# Substitutions in an antibody against a Bacillales phosphatase

The surface this antibody covers is mostly helical. It includes two helices, the short loop between them and the C-terminal end of the target chain, and it mixes hydrophobic, amide and positively charged side chains. The target is a dual specificity protein phosphatase family protein from Bacillales, or possibly one domain of it.

Target sequence: MNIVEMIPHQLYIGGKIKNSDLEFIYNHITAIINLRTEPDLLPFNFNQIVMVWTPLTISSTPGVNWTIKMTKLISRLIDSKHIVFLHDTIGIQRLGFVITAFYMYRFNLTRDQALALIRQKKSNINPPENYMNLLLEFEATLQRS

Starting antibody Fv: VH: QVQLVQSGAEVKKPGSSVKVSCKASGYTFGDKKTHWVRQAPGQGLEWIGYIIPAVGLIEYNQKFKDKATITADESTNTAYMELSSLRSEDTAVYYCARQKRRIDYWGQGTLVTVSS VL: DIQMTQSPSTLSASVGDRVTITCSASSSLSFIHWYQQKPGKAPKLLIYTTSKLQSGVPARFSGSGSGTEFTLTISSLQPDDFATYYCHQGLSLPLTFGQGTKVEVK

Structure prediction before any mutation:
């Protein structure tokens, strides 16, 4: 299955949306966050799904301020009772950065605590090295808040 | 109104066990850390561990790893701490406390007395 | 483990006095927190992130410091301020508290 449940009834993660995912998304997802550099092109017969497109690249990081805004956005969607699907292309690298940052923010965890916890559900999560360094910067920022 | 209400005082024999409860209200219990802290008579505060119920993460002070077992039930918004193989030096007030960014709300404490 | 050592252990003071409590950490910390505890009561958060007052805490309380040395100051002691004060680090596991400073009536 391309879609992994991280937090029941709140948060799901995966790669690029495939036709085989559409029934699950239709029945269970109310907000989609797309981290790919390309939009989700397939039309969805879902007039009520919140669509958020926030592209990331592997080669450069978006910075701490972007990370703060993204983790707050995910938290606001969940607190508003949305069921969020967060995805990139493969579901490993950029997704790995964002889901780790979200766990750090939401559950007040260090980078390494968050990664260990996330990898229990999706063991191949692996943010690129530049993003791993950004997560340390984010950790320091969270500690001061 | 954030509130943590703990179970009542306990008097126990050495070698027995006790389970202290901590019922949370006024906030989203599952995604916050619930800490356990002890205070022996006339002594300071000593951190035991915490749980994040929504993700099942439990962290222990290594000193208490073989003494305390922390659990939670999200359906009742209740955290638990069980102390095993009780000894007289386990006599203390045991607090639960909530952490949002920092530990900001505490239960009223549960006195556990271990005497023969 | 990061040890937190408070000074003094006990402090006798009168209403109106300026009270200063210090907390020394065994390793550098980005910040600490301060708690107040009255007999038979749970601790209460006073100051977080070294210097920021928790909601409802009177302005006579202040905190400062960096690195390994931190202070709590009560500018003019009031009757409600006789209590035990604890510094706390929440940055490194295991979490630790100072041994406490009892502020009592002179």
């Amino acid at each position: 299955m391309n879609i992994v449940e991280m937090i029941p009834h709140q948060l799901y993660i995966g790669g690029k949306i495939k036709n085989s995912d559409l029934e699950f998304i239709y029945n269970h997802i109310t907000a989609i966050i797309n981290l790919r550099t390309e939009p989700d092109l397939l039309p969805f017969n879902f007039n009520q799904i919140v669509m958020v497109w926030t592209p990331l690249t592997i080669s450069s990081t978006p910075g701490v301020n972007w990370t703060i805004k993204m983790t707050k956005l995910i938290s606001r969607l969940i607190d508003s009772k949305h069921i969020v699907f967060l995805h990139d292309t493969i579901g490993i690298q950029r997704l790995g950065f964002v889901i780790t940052a979200f766990y750090m923010y939401r559950f007040n965890l260090t980078r390494d605590q968050a990664l260990a916890l996330i990898r229990q559900k999706k063991s191949n999560i692996n943010p690129p090295e530049n993003y791993m360094n950004l997560l340390l910067e984010f950790e320091a920022t969270l500690q001061r808040s | 109104q954030v509130q943590l209400v703990q179970s009542g005082a306990e008097v126990k024999k050495p070698g027995s066990s006790v389970k202290v409860s901590c019922k949370a209200s006024g906030y989203t219990f599952g995604d916050k850390k619930t800490h356990w802290v002890r205070q022996a008579p006339g002594q300071g505060l000593e951190w035991i561990g915490y749980i994040i119920p929504a993700v099942g993460l439990i962290e222990y002070n290594q000193k208490f790893k073989d003494k305390a077992t922390i659990t939670a039930d999200e359906s009742t918004n209740t955290a638990y701490m069980e102390l095993s193989s009780l000894r007289s030096e386990d006599t203390a007030v045991y607090y639960c406390a909530r952490q949002k960014r920092r530990i900001d709300y505490w239960g009223q404490g549960t006195l556990v007395t271990v005497s023969s | 483990d990061i040890q937190m050592t408070q000074s003094p252990s006990t402090l006798s003071a009168s209403v109106g006095d300026r009270v200063t409590i210090t907390c020394s950490a065994s390793s550098s910390l980005s910040f600490i927190h301060w708690y107040q505890q009255k007999p038979g009561k749970a601790p209460k958060l006073l100051i977080y992130t070294t210097s920021k007052l928790q909601s409802g805490v009177p302005a006579r309380f202040s905190g400062s410091g960096s690195g390994t040395e931190f202070t709590l100051t009560i500018s003019s002691l009031q009757p409600d301020d006789f209590a035990t004060y604890y510094c706390h680090q929440g940055l490194s596991l295991p979490l630790t508290f100072g041994q406490g400073t009892k502020v009592e009536v002179k």

Heavy and light chain residues carry the prefixes H: and L:, and target residues have none. Numbering is sequential along each chain and follows no antibody scheme. Every structure and effect described here comes from computational prediction, and none has been measured.

## L:L93->W

If we make L:L93->W, do we lose predicted affinity? Yes, it falls steeply from that of the starting design.

L:L93, in CDR-L3, only grazes Q113. With tryptophan there, the complex cannot be modelled reliably, so there are no new contacts to compare. The large, rigid indole may not fit where leucine does. Leucine stays.

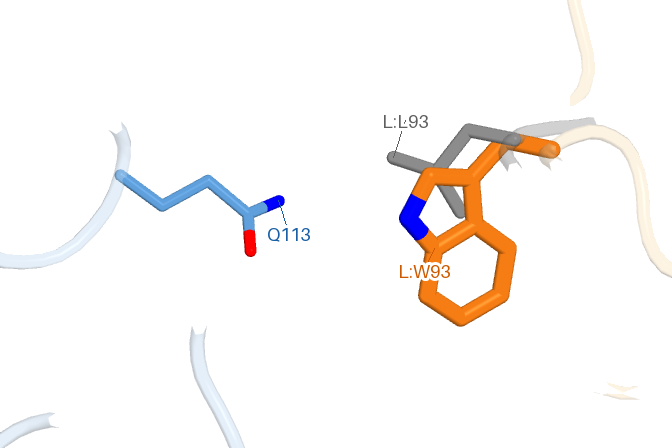
L:L93->W beside Q113, with the old side chain in gray, the new one in orange and target residues in blue. Throughout, dashed lines are the polar contacts of just the one model drawn; the discussion ignores those that don't recur across predictions.

## L:L93->S

How should the L:L93->S variant rank against the best design so far in predicted binding? Below it.

Serine gives up the light touch on Q113 and makes no consistent target contact. Elsewhere, H:K33 stops packing on N108 and L:F31 stops packing on R144. Since both a larger and a smaller residue do worse, a medium-sized hydrophobic side chain may help seat the neighbouring loops. Leucine is retained.

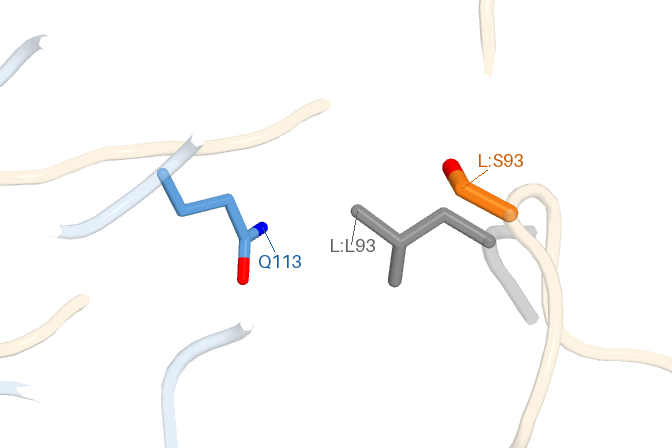
L:L93->S, shown with Q113.

## H:I52->R

Is the H:I52->R variant predicted to be a poorer binder than the best design so far? Yes, a much poorer one.

H:I52, in CDR-H2, rests against F107 and L109, a hydrophobic pair at the end of one helix and in the loop after it. The arginine variant has no dependable modelled pose. A long, charged side chain is probably hard to accommodate on this nonpolar patch, and the substitution is dropped.

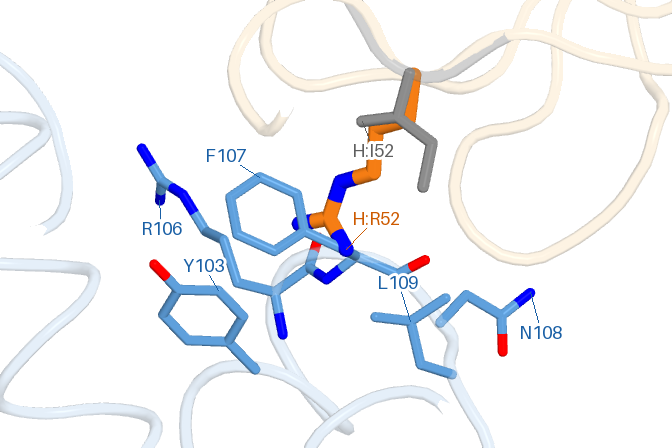
H:I52->R laid onto the earlier design's pose, with Y103, R106, F107, N108 and L109.

## H:I52->L

If we make H:I52->L, does predicted affinity drop? Yes, and by a large margin.

Leucine still packs on F107 and L109. H:A54 gains packing on F107, while H:K33 loses its packing on N108. These modest shifts do not readily explain so large a loss. Taken with the arginine result, they suggest that the site needs shape as well as hydrophobicity, since isoleucine branches closer to the backbone than leucine does. Isoleucine stays.

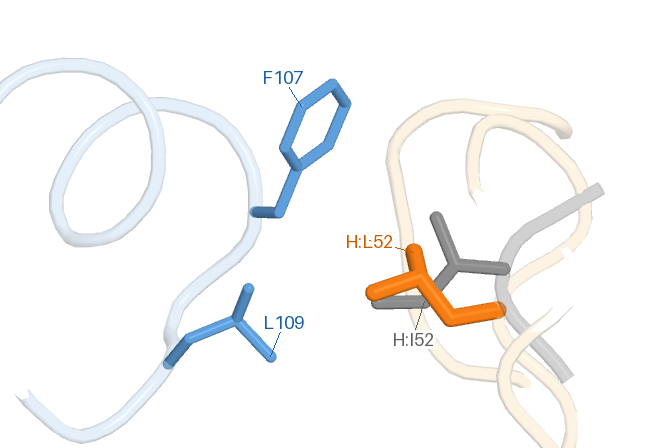
H:I52->L, shown with F107 and L109.

## L:F31->Q

Where does the L:F31->Q variant rank against the best design so far? Far above it in predicted binding.

L:F31, in CDR-L1, packs on Q143 and R144 near the target's C-terminus. Glutamine merely brushes Q143, so added contact cannot account for the gain. One possibility is that a flexible amide suits these polar residues better than a phenyl ring, which cannot replace the hydrogen bonds of the water it displaces. This variant becomes the best design so far.

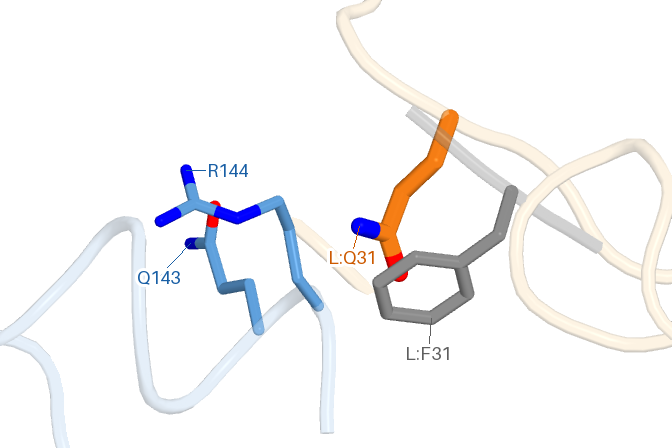
L:F31->Q, shown with Q143 and R144.

## H:D31->T

Is the H:D31->T variant expected to bind more weakly than the best design so far? No, it is about equivalent.

H:D31, in CDR-H1, forms a salt bridge with R106 and packs on F107. Threonine keeps the packing without the bridge. The ion pair therefore seems to add little overall, as is common when charges must give up water to meet. With no clear gain, aspartate is kept.

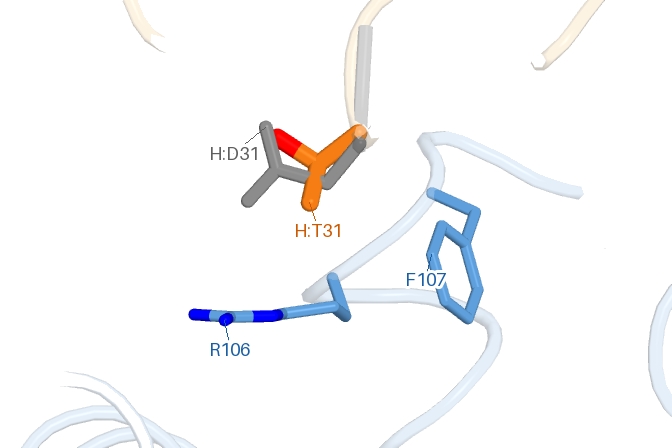
H:D31->T, shown with R106 and F107.

## H:D31->K

If we make H:D31->K, do we lose affinity in the prediction? Yes, a great deal of it.

Lysine packs on both R106 and F107, but it replaces the salt bridge with a positive charge close to R106. Threonine shows that losing the bridge is tolerable, so the likely cause is repulsion, perhaps compounded by lysine's length. Aspartate again stays.

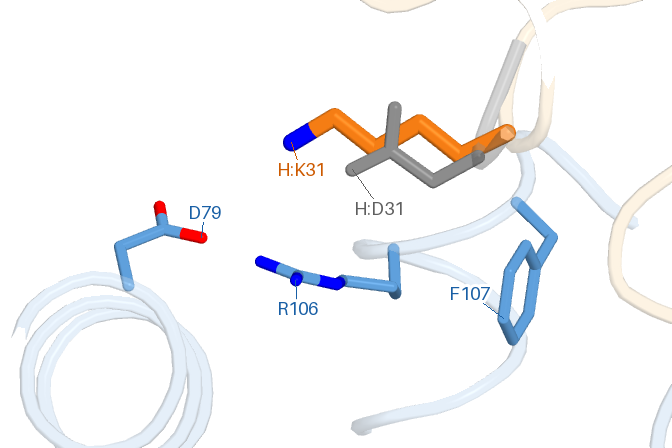
H:D31->K, shown with D79, R106 and F107.

## H:R101->G

How does the H:R101->G variant compare with the best design so far? Its predicted binding ranks lower.

H:R101, in CDR-H3, hydrogen bonds to N108 through its backbone and packs on S145. Glycine keeps the bond but loses the packing, and neighbouring H:K100 loses its own backbone bond to N108. Removing the side chain may both uncover S145 and loosen the loop. Arginine is retained.

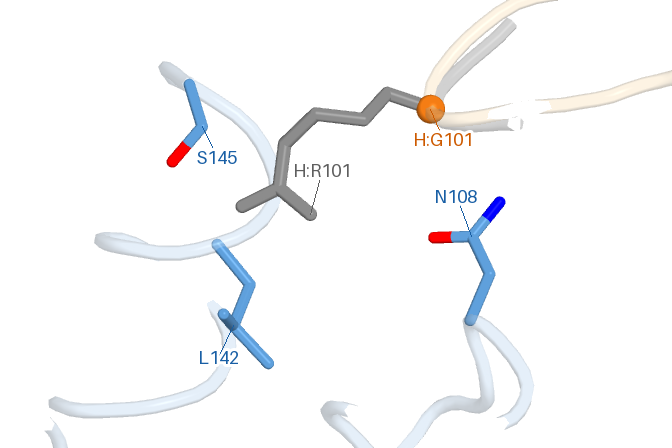
H:R101->G, shown with N108, L142 and S145.

## H:Y50->F + L:L91->N

Is the H:Y50->F + L:L91->N variant a poorer predicted binder than the best design so far? Yes, it is poorer.

H:Y50, in CDR-H2, lightly touches L109 and Q113, and L:L91, in CDR-L3, lightly touches Q143. Neither replacement holds a consistent target contact. Phenylalanine lacks the hydroxyl that could bond to Q113, and asparagine offers less nonpolar surface than leucine. Either or both could be responsible, and neither is carried forward.

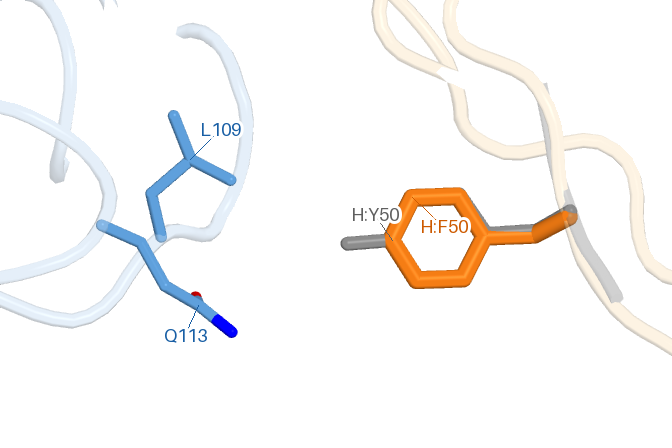
The H:Y50->F substitution, shown with L109 and Q113.

## H:A54->R

If we make H:A54->R, is predicted affinity lost? No, we gain affinity.

H:A54, in CDR-H2, only just reaches F107. Arginine packs on that ring and extends to I7 on a target strand. Nearby, H:V55 gains packing on Y103 and H:L57 on L117. The long side chain probably helps by covering more hydrophobic surface, with its charged tip perhaps remaining in water. This variant becomes the best design so far.

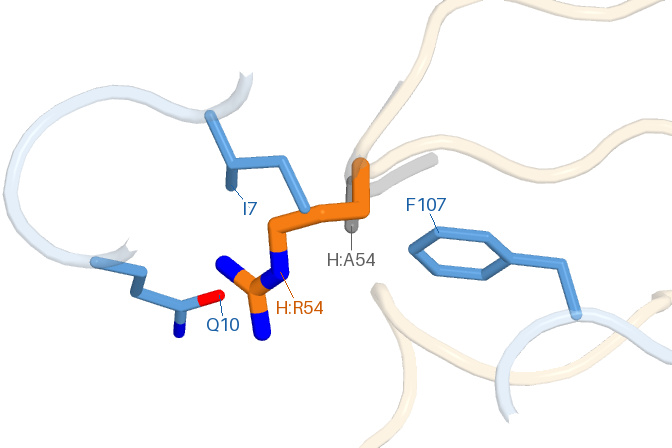
H:A54->R, shown with I7, Q10 and F107.

## H:K100->N

How should the H:K100->N variant be ranked for predicted binding? About level with the best design so far.

Lysine and asparagine at this CDR-H3 position both hydrogen bond to N108 through the backbone, which plausibly explains why the side chain matters little. H:L57 loses its packing on L109 with no evident cost. Lysine is kept.

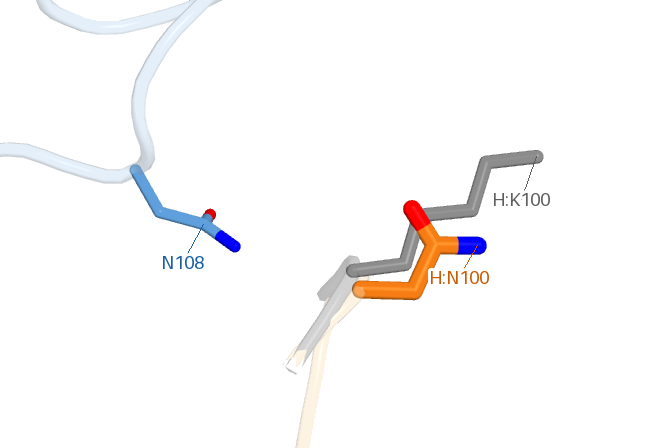
H:K100->N, shown with N108.

## H:Q99->N + L:G90->N

Is the H:Q99->N + L:G90->N variant modelled as a weaker binder than the best design so far? No, it is a better one.

In CDR-H3, H:N99 grazes N108 just as glutamine does. In CDR-L3, neither L:G90 nor L:N90 makes consistent target contact. Elsewhere, L:Q31 now packs on Q143, while H:L57 loses packing on L109 and L117. These contacts leave the gain unexplained, though a change in loop shape is possible. Neither substitution can be credited alone, and both enter the best design so far.

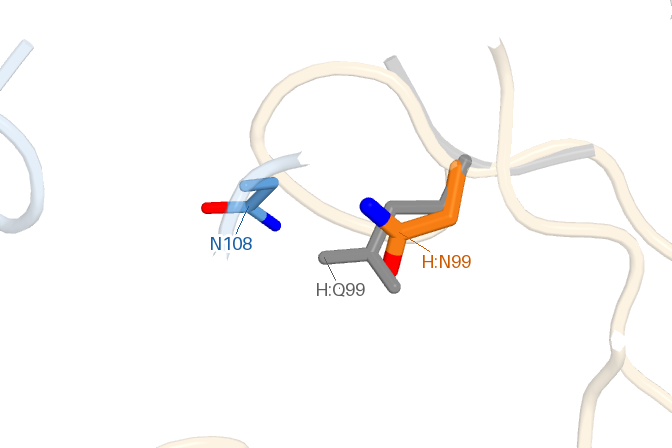
The H:Q99->N substitution, shown with N108.

## H:K33->E + L:S30->F

If we make H:K33->E + L:S30->F, does expected affinity suffer? Yes, it falls sharply.

H:K33, in CDR-H1, packs on N108 and hydrogen bonds to its backbone, while L:S30, in CDR-L1, skims Q143. The variant yields no trustworthy pose. Glutamate cannot replace lysine as a hydrogen bond donor, and phenylalanine brings a bulky ring to a polar area. The two effects cannot be separated, and both substitutions are discarded.

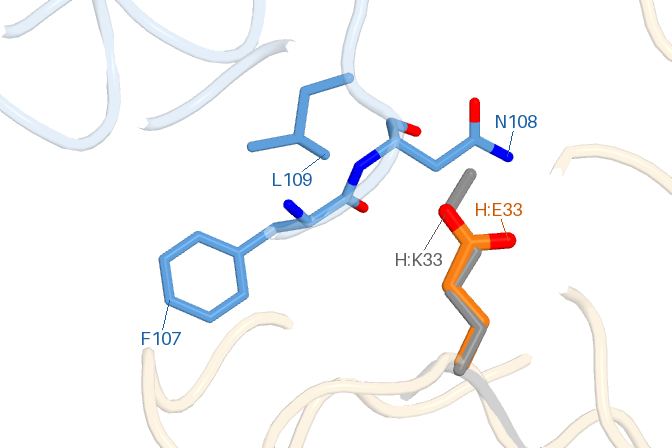
The H:K33->E substitution laid onto the earlier design's pose, with F107, N108 and L109.

## L:T49->L

Where does the L:T49->L variant stand against the best design so far? Roughly level in predicted binding.

Threonine and leucine at this CDR-L2 position both pack on R144. With leucine, H:L57 regains packing on L109, but L:Q31 loses packing on Q143 and L:K52 loses a hydrogen bond to the R144 backbone. These changes may offset one another. Threonine stays.

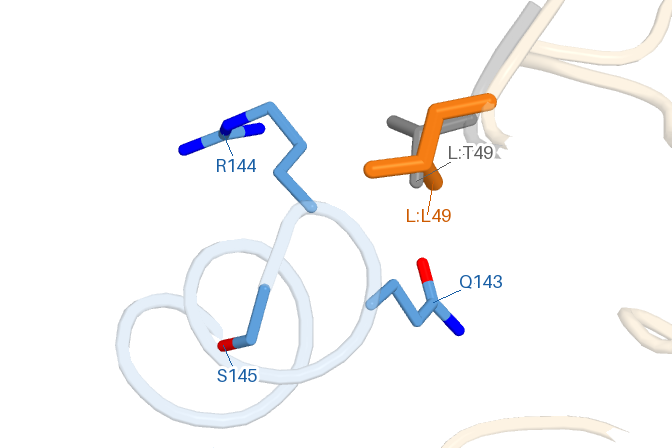
L:T49->L, shown with Q143, R144 and S145.

## The resulting design

The best design overall carries L:F31->Q + H:A54->R + H:Q99->N + L:G90->N. It is predicted to bind far better than the starting antibody, and its interface is modelled with confidence.

Final sequences: VH: QVQLVQSGAEVKKPGSSVKVSCKASGYTFGDKKTHWVRQAPGQGLEWIGYIIPRVGLIEYNQKFKDKATITADESTNTAYMELSSLRSEDTAVYYCARNKRRIDYWGQGTLVTVSS VL: DIQMTQSPSTLSASVGDRVTITCSASSSLSQIHWYQQKPGKAPKLLIYTTSKLQSGVPARFSGSGSGTEFTLTISSLQPDDFATYYCHQNLSLPLTFGQGTKVEVK

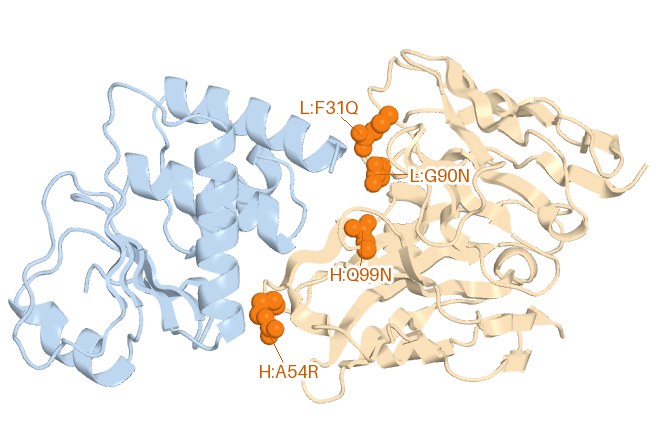
The whole final complex, with the target in pale blue, the binder in pale orange and the side chains that differ from the start as orange spheres.

## What the target wants from a binder

The predictions favor close hydrophobic packing around F107. That means isoleucine specifically at H:I52, with H:V55 covering Y103, F107 and L117, and a long side chain at H:R54 reaching I7. Opposite R106, position H:31 accepts aspartate or neutral threonine.

Around N108, the favored design uses hydrogen bonds from the H:K33 side chain and the backbones of H:K100 and H:R101. Position H:100 tolerates asparagine, while H:101 does better with arginine than with glycine. H:N99 and L:N90 are supported only as a pair.

At the target's C-terminus, the predictions prefer glutamine to phenylalanine at L:31. In the final model, L:Q31, L:K52 and H:R102 hydrogen bond to the backbones of Q143, R144 and S145 respectively. H:Y50 bonds to Q113 and L:L91 packs on Q143, and replacing the two together is unfavorable.

The predictions argue against positive charge facing R106, arginine or even leucine in place of H:I52, a much larger or smaller residue in place of L:L93, and the combination H:K33->E + L:S30->F.